Biochemist: What surface does this minibinder cover? The target is a tyrosine-type recombinase/integrase from Fusobacteriaceae, possibly just one domain of it.

Target sequence: MKKKGQAVKPLKKNDVNKIFRFLEKEKNIIMLSIVKIALNTGLRISDILLLKFEDISTTVLTEKKTQKTKNIIFNSECKKVVNNLIEHYKRNEIQNYDRDFLFKSSKNLNNPITYQGVNYHIIRIREALNISYPMNTHSFRKTWARAVYSKYNDLVLVMKLLNHSNPRVTLRYIGIEEEEFTKVYSEILF

Starting binder: MTKVEKLFNKLLDIDEIEMEAFIEKAAKRGINLPKSFFIEVSTKMTLKDFKKYLEKHGYSVEDLLQ

Computed backbone of the complex, before any changes:
Amino acid sequence: MKKKGQAVKPLKKNDVNKIFRFLEKEKNIIMLSIVKIALNTGLRISDILLLKFEDISTTVLTEKKTQKTKNIIFNSECKKVVNNLIEHYKRNEIQNYDRDFLFKSSKNLNNPITYQGVNYHIIRIREALNISYPMNTHSFRKTWARAVYSKYNDLVLVMKLLNHSNPRVTLRYIGIEEEEFTKVYSEILF
Amino acid sequence: MTKVEKLFNKLLDIDEIEMEAFIEKAAKRGINLPKSFFIEVSTKMTLKDFKKYLEKHGYSVEDLLQ
Repeated sequence: MKKKGQAVKPLKKNDVNKIFRFLEKEKNIIMLSIVKIALNTGLRISDILLLKFEDISTTVLTEKKTQKTKNIIFNSECKKVVNNLIEHYKRNEIQNYDRDFLFKSSKNLNNPITYQGVNYHIIRIREALNISYPMNTHSFRKTWARAVYSKYNDLVLVMKLLNHSNPRVTLRYIGIEEEEFTKVYSEILF
Repeated sequence: MTKVEKLFNKLLDIDEIEMEAFIEKAAKRGINLPKSFFIEVSTKMTLKDFKKYLEKHGYSVEDLLQ
């Protein structure tokens, strides 16, 4: 059943809130913004880091890893995040505060923050908050996907939003493969 | 970007299902990665830690990038 002390899981709701508060207290606006975009879009971190300000009005993005095109709509929370990010850059007198990469590297503003930089912060967050289960950059996308499933109870919807072509991949991603199937067999009675 | 950086970024960007395929592909080439490989690399290591890990175990970056 559960052998997976080694599986990365969707984050618990309370842990999401703890992560937000932790990053807010640190005034780490960049990482807070990355995490919020990930939780509100389901995008992979590698694709989030390559977003540019011109992309926030587009509905079409090609995922770098899969080369699959998908429609992405920034919701009202994402728009608030972008506005907060612009204000952060303005307060810090950043050139190009509304052009080029959304998540600019402090070492070179023409480059995005690196994946390794995000990875470092995720390790740090997990340790600081004593989060006991495995957590990495995929945790946010899995959390988004599980939230969509919990709200709409529609696996095909989740598949389409994640741009998955195989429902097994989606089921495993949201952690319902074995327990949900057992419930189906036990609950359908005539 | 160096080859080791490319490998590390690749391993950070894949999930458990993709990692299973990666481990299987490596095994077919005679490279036996431990069961804990994914969790150790993707949740616990910086790039510096990853470089030390490869050296300790004698894993070739080129072989794993293939």

Structural biologist: It covers the target's helical residues Tyr115, Gln116 and Asn119, the stretch from Pro134 to His138, and the N-terminal loop. The target's Lys65, Lys142 and Arg172 add positive charge. Every structure and binding effect we discuss is computed, not measured.

Biochemist: What does Glu16→His do in the binder's second helix?

Structural biologist: Predicted binding is essentially unchanged, so the starting design remains the working design. Glu16 forms a salt bridge with the target's Lys142 and a hydrogen bond to its Val8 backbone, whereas histidine makes no lasting contact. Binder Glu20 also loses its bridge to target Arg172, and binder Leu47 its contact with target Gln116. These interactions seem dispensable here.

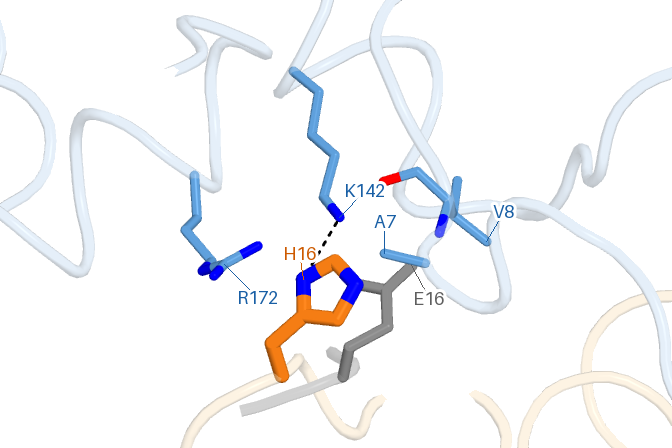
Binder Glu16→His near target Val8, Lys142 and Arg172, with the old side chain gray, the new one orange and target residues blue. The close-ups each come from a single predicted structure, whose polar contacts are dashed; only those that persist from model to model count as bonds in the text.

Biochemist: And Leu12→Arg, in the first helix?

Structural biologist: That candidate scores far below the working design and is dropped. Leu12 nestles against the target's Tyr115 and Asn119, while its backbone hydrogen-bonds to target Tyr115 and Thr137. With arginine, the binder has no reliable modelled position. A long, charged side chain probably fits poorly where leucine lies so close.

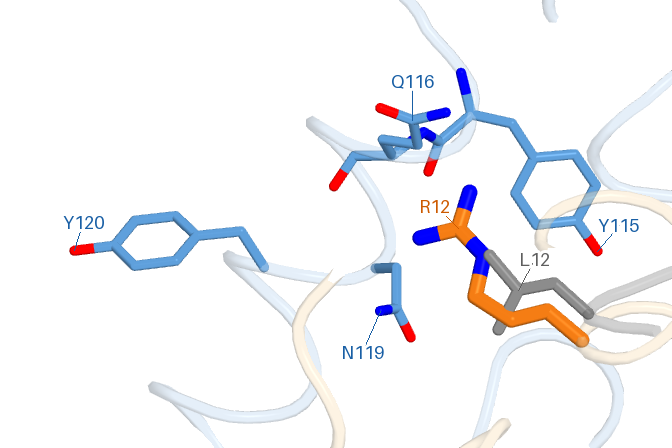
Leu12→Arg laid onto the earlier design's pose, with target Tyr115, Gln116, Asn119 and Tyr120.

Biochemist: What about its neighbour, Asp13→Gly?

Structural biologist: It ranks worse, so aspartate stays. Asp13 hydrogen-bonds to the target's Ser46 and Tyr115, leans on that tyrosine, and uses its backbone to engage target Lys65 and His138. The glycine variant cannot be placed with confidence. Removing the side chain and loosening the end of the helix could both contribute.

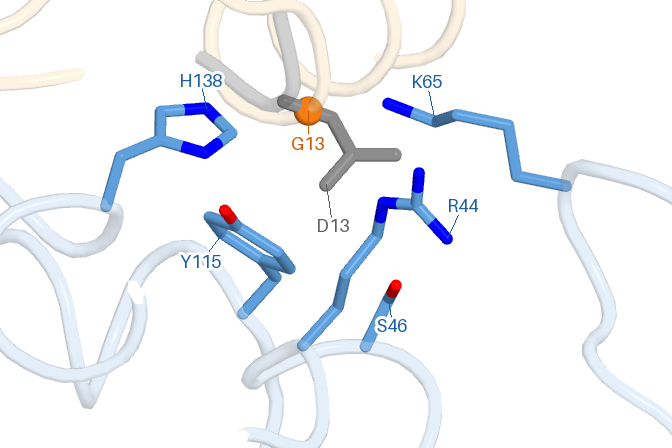
Asp13→Gly with target Ser46, Lys65, Tyr115 and His138.

Biochemist: How does Asn9→Arg fare together with Asp15→Val?

Structural biologist: The pair is predicted to bind much worse and is discarded. Asn9, in the first helix, hydrogen-bonds to the target's Gln116, while Asp15, in the following loop, only grazes target His138 and Tyr173. The variant's placement is uncertain. Both mutations make the binder more positive against a basic surface, which may hurt, but neither can be singled out.

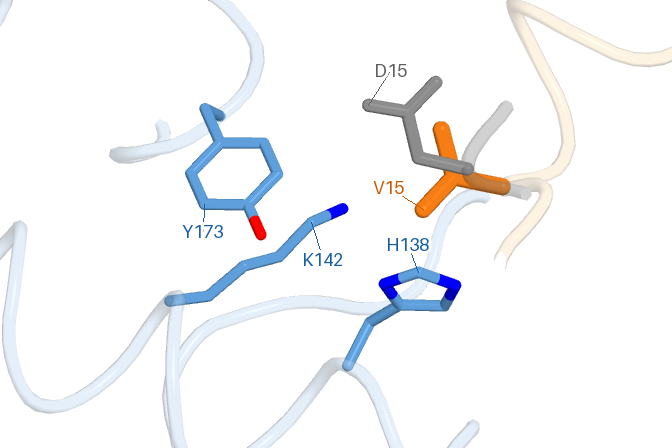
Asp15→Val with target His138, Lys142 and Tyr173.

Biochemist: And Glu18→Met combined with Ile39→Ala?

Structural biologist: This underperforms badly in silico, and neither is kept. Glu18, in the second helix, forms a salt bridge with the target's Lys65. Ile39, in the third, rests against target Gln6, Ala7 and Pro134. No dependable binding arrangement emerges for the variant. Methionine removes a charge and alanine removes nonpolar bulk, so either or both could be responsible.

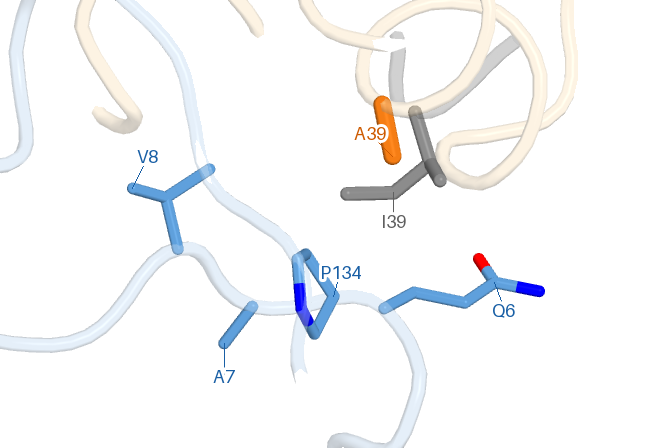
Ile39→Ala laid onto the earlier design's pose, with target Gln6, Ala7, Val8 and Pro134.

Biochemist: What happens with Ala26→Leu, further along the second helix?

Structural biologist: Predicted binding is improved, and this becomes the working design. Neither alanine nor leucine keeps in touch with the target, so the contacts do not explain the gain. Leucine might steady the binder's own fold, but that is conjecture.

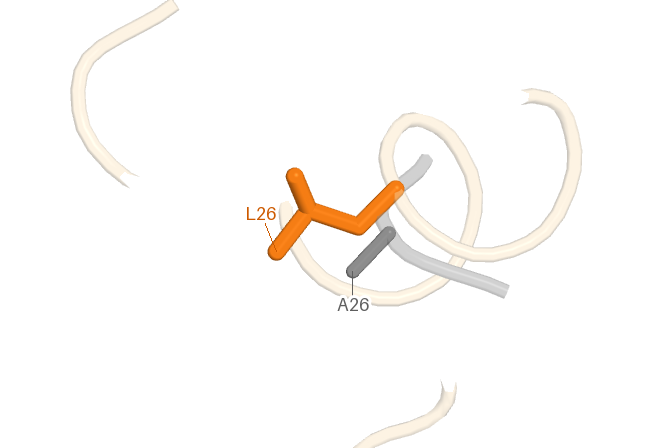
Ala26→Leu, with no target residue close enough to be drawn.

Biochemist: With Leu26 in place, what does Ile17→Glu do?

Structural biologist: It ranks about level, and isoleucine stays. Ile17, in the second helix, lies against the target's Val169, and glutamate does too, presumably through the nonpolar stem of its side chain. Binder Leu12 loses a backbone hydrogen bond to target His138, with little apparent overall cost.

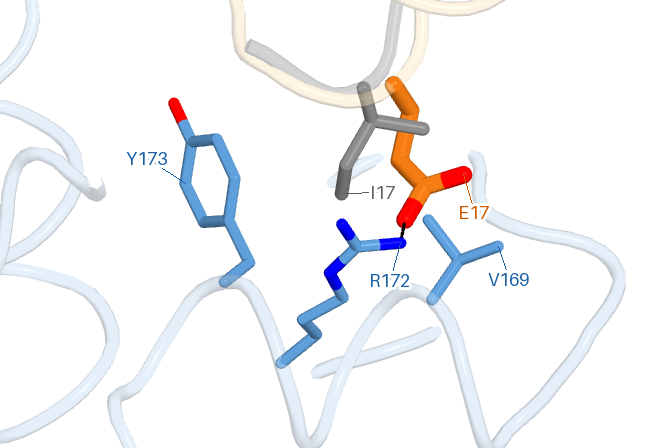
Ile17→Glu with target Val169, Arg172 and Tyr173.

Biochemist: How about Glu16→Asp?

Structural biologist: This candidate outperforms the working design in silico and replaces it. Aspartate keeps the salt bridge to the target's Lys142, and binder Asn9 gains close contact with target Gln116. The shorter side chain may let the binder settle more snugly. Since histidine was tolerated here, the bridge alone is unlikely to be the explanation.

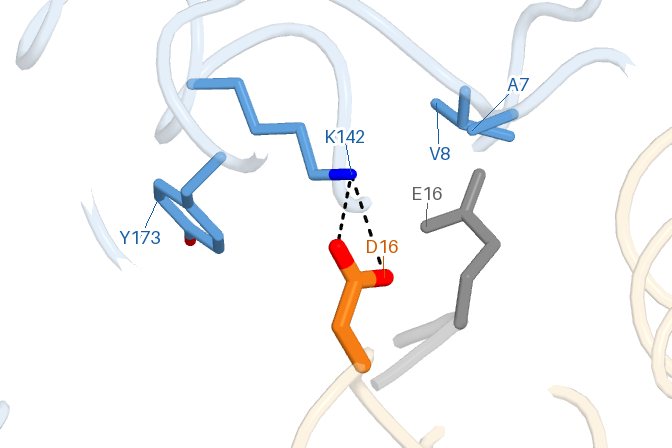
Glu16→Asp with target Ala7, Val8, Lys142 and Tyr173.

Biochemist: And Glu18→Leu by itself?

Structural biologist: It scores below the working design, so glutamate stays. Glu18 both lies against the target's Lys65 and pairs with its charge, and leucine does neither. Binder Asp15 gains a salt bridge to target Arg44, but binder Leu12 and Ile39 lose contact with target Gln116 and Pro134, respectively. An acid seems to suit this position, which also fits the earlier candidate containing methionine.

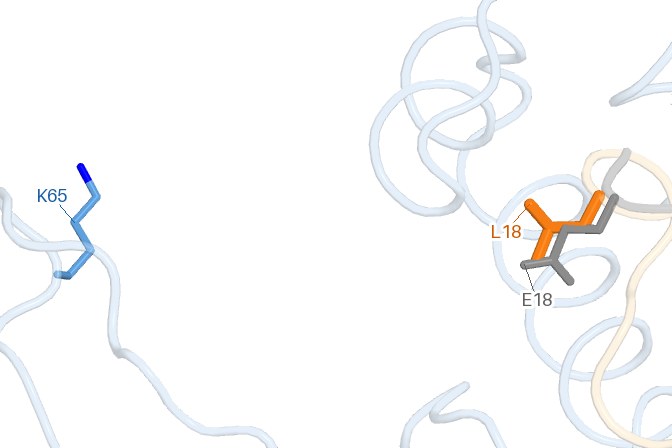
Glu18→Leu with target Lys65.

Biochemist: What does Asp13→Glu change?

Structural biologist: Predicted binding hardly moves, and the mutation is not adopted. Glutamate preserves the contact with the target's Tyr115 and the backbone hydrogen bonds to its Lys65 and His138, but loses the salt bridge that aspartate now makes with Lys65. Binder Thr46 gains contact with target Tyr120, while binder Met45 loses its backbone hydrogen bond to target Asn119. These shifts may roughly cancel.

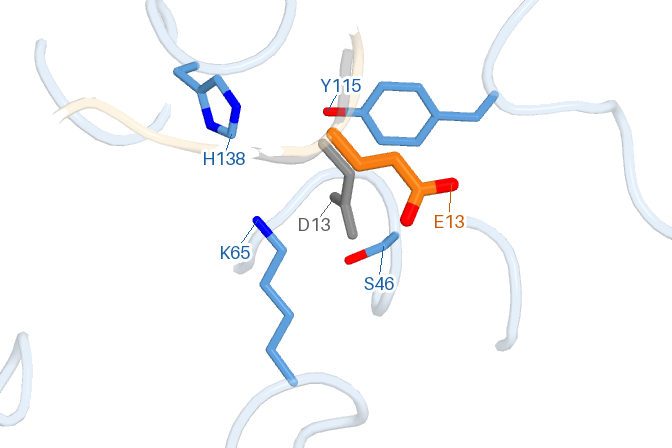
Asp13→Glu with target Ser46, Lys65, Tyr115 and His138.

Biochemist: What about Ile17→Glu now that Asp16 sits beside it?

Structural biologist: Again it ranks about the same, and isoleucine is retained. Here Ile17 touches the target's His164 and Val169, while glutamate touches only Val169. The position apparently does not require a hydrophobic residue.

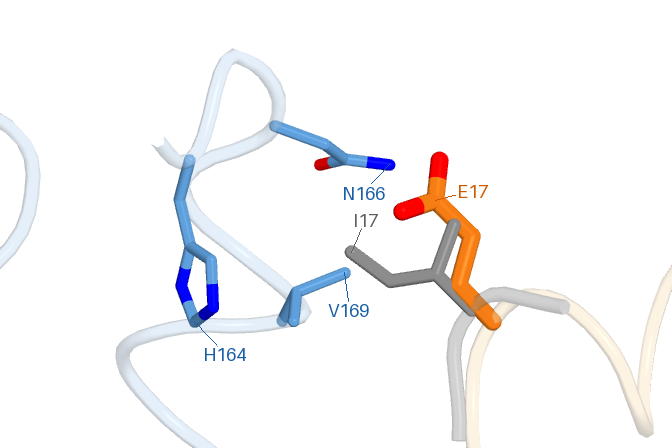
Ile17→Glu with target His164, Asn166 and Val169.

Biochemist: And Glu5→Asn, early in the first helix?

Structural biologist: That is predicted to bind better and becomes the working design. Both glutamate and asparagine hydrogen-bond to the target's Gln116, so the contacts offer no clear explanation. A shorter, neutral amide may simply suit that uncharged partner.

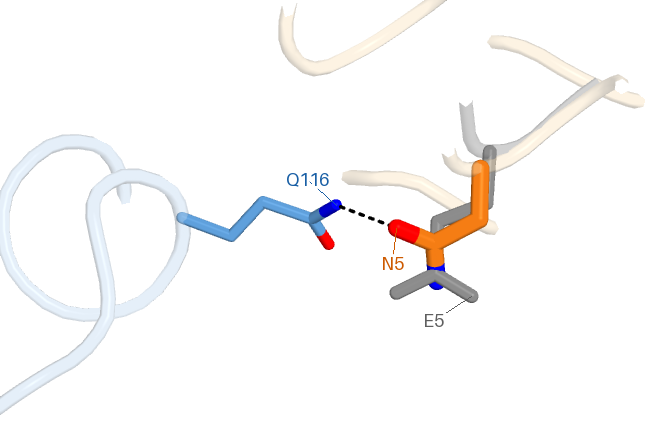
Glu5→Asn with target Gln116.

Biochemist: What does Phe8→Asn do, one helical turn along?

Structural biologist: Predicted binding is sharply reduced, so phenylalanine stays. Its ring lies against the target's Gln116, and with asparagine the modelled complex becomes unreliable. A small polar group probably cannot replace that broad surface, which may also support the binder's core.

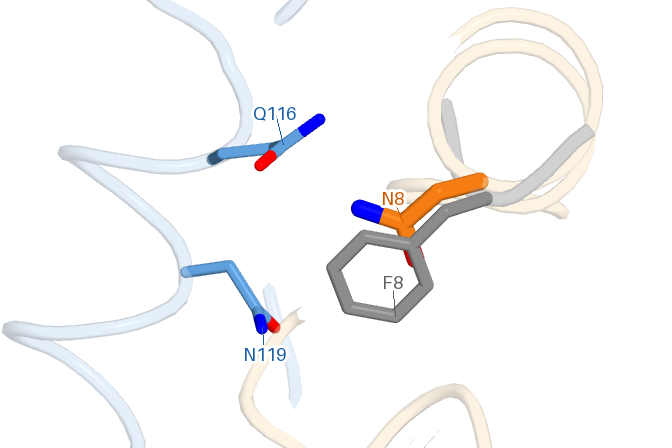
Phe8→Asn laid onto the earlier design's pose, with target Gln116 and Asn119.

Biochemist: And Leu47→His, in the fourth helix?

Structural biologist: It ranks far worse and is set aside. Both residues merely brush the target's Gln116. Binder Leu12 loses its backbone hydrogen bond to target His138, but that also happened with Ile17→Glu at little cost, so the contacts leave the drop unexplained. Histidine may disturb packing within the binder.

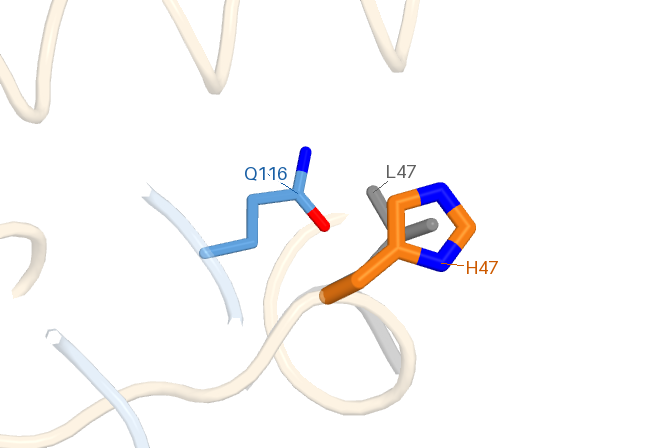
Leu47→His with target Gln116.

Biochemist: How does Asp13→Glu fare alongside Phe38→Lys?

Structural biologist: The pair scores above the working design, and both are carried forward. Glu13 forms a salt bridge with the target's Lys64 in place of Lys65. It keeps the Tyr115 contact and the backbone hydrogen bond to His138, but loses the hydrogen bonds to Ser46 and Lys65. In the third helix, Phe38 has no persistent target contact, whereas Lys38 hydrogen-bonds to the target's Gln6 backbone, though it sits near the like-charged Arg172.

Elsewhere, binder Asp16 gains contact with target Ala7 and a hydrogen bond to the Val8 backbone, and binder Ser42 now engages target Asn136 through its backbone. Binder Leu12 loses contact with target Gln116, and binder Glu18 lies less closely against target Lys65. Asp13→Glu alone made little difference on an earlier design, which hints at Lys38 or the combination, but Phe38→Lys is never tried alone.

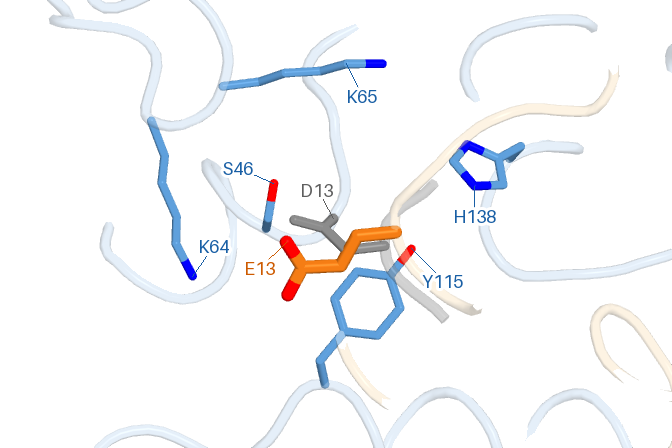
Asp13→Glu with target Ser46, Lys64, Lys65, Tyr115 and His138.

Biochemist: Which design comes out best overall?

Structural biologist: The one carrying Glu5→Asn, Asp13→Glu, Glu16→Asp, Ala26→Leu and Phe38→Lys. It ranks far better than the start, and its predicted interface is confident.

Final binder: MTKVNKLFNKLLEIDDIEMEAFIEKLAKRGINLPKSFKIEVSTKMTLKDFKKYLEKHGYSVEDLLQ

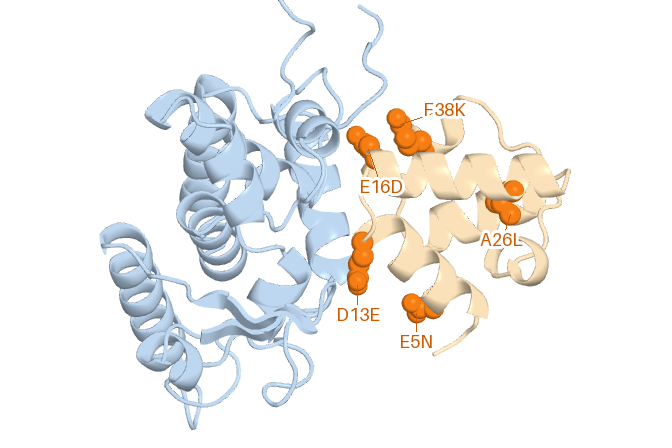
The final complex, with the target pale blue, the binder pale orange and side chains that differ from the start as orange spheres.

Biochemist: So what does this target want from a binder?

Structural biologist: The predictions favor a first helix fitted closely to the target's Tyr115, Gln116 and Asn119, with bulky nonpolar Phe8 and Leu12 and the amides of Asn5 and Asn9. They favor acids facing the target's lysines: Glu13 at Lys64, Glu18 at Lys65 and the short Asp16 at Lys142. Binder Ile39 and Thr43 cover the region around target Pro134, though their individual importance is untested. Position 17 accepts isoleucine or glutamate, and leucine is preferred at 26 and 47 despite little or no target contact.

They disfavor arginine at binder position 12, glycine at 13, asparagine at 8, histidine at 47 and a nonpolar replacement for Glu18. Arg9 with Val15, and Met18 with Ala39, are disfavored as pairs.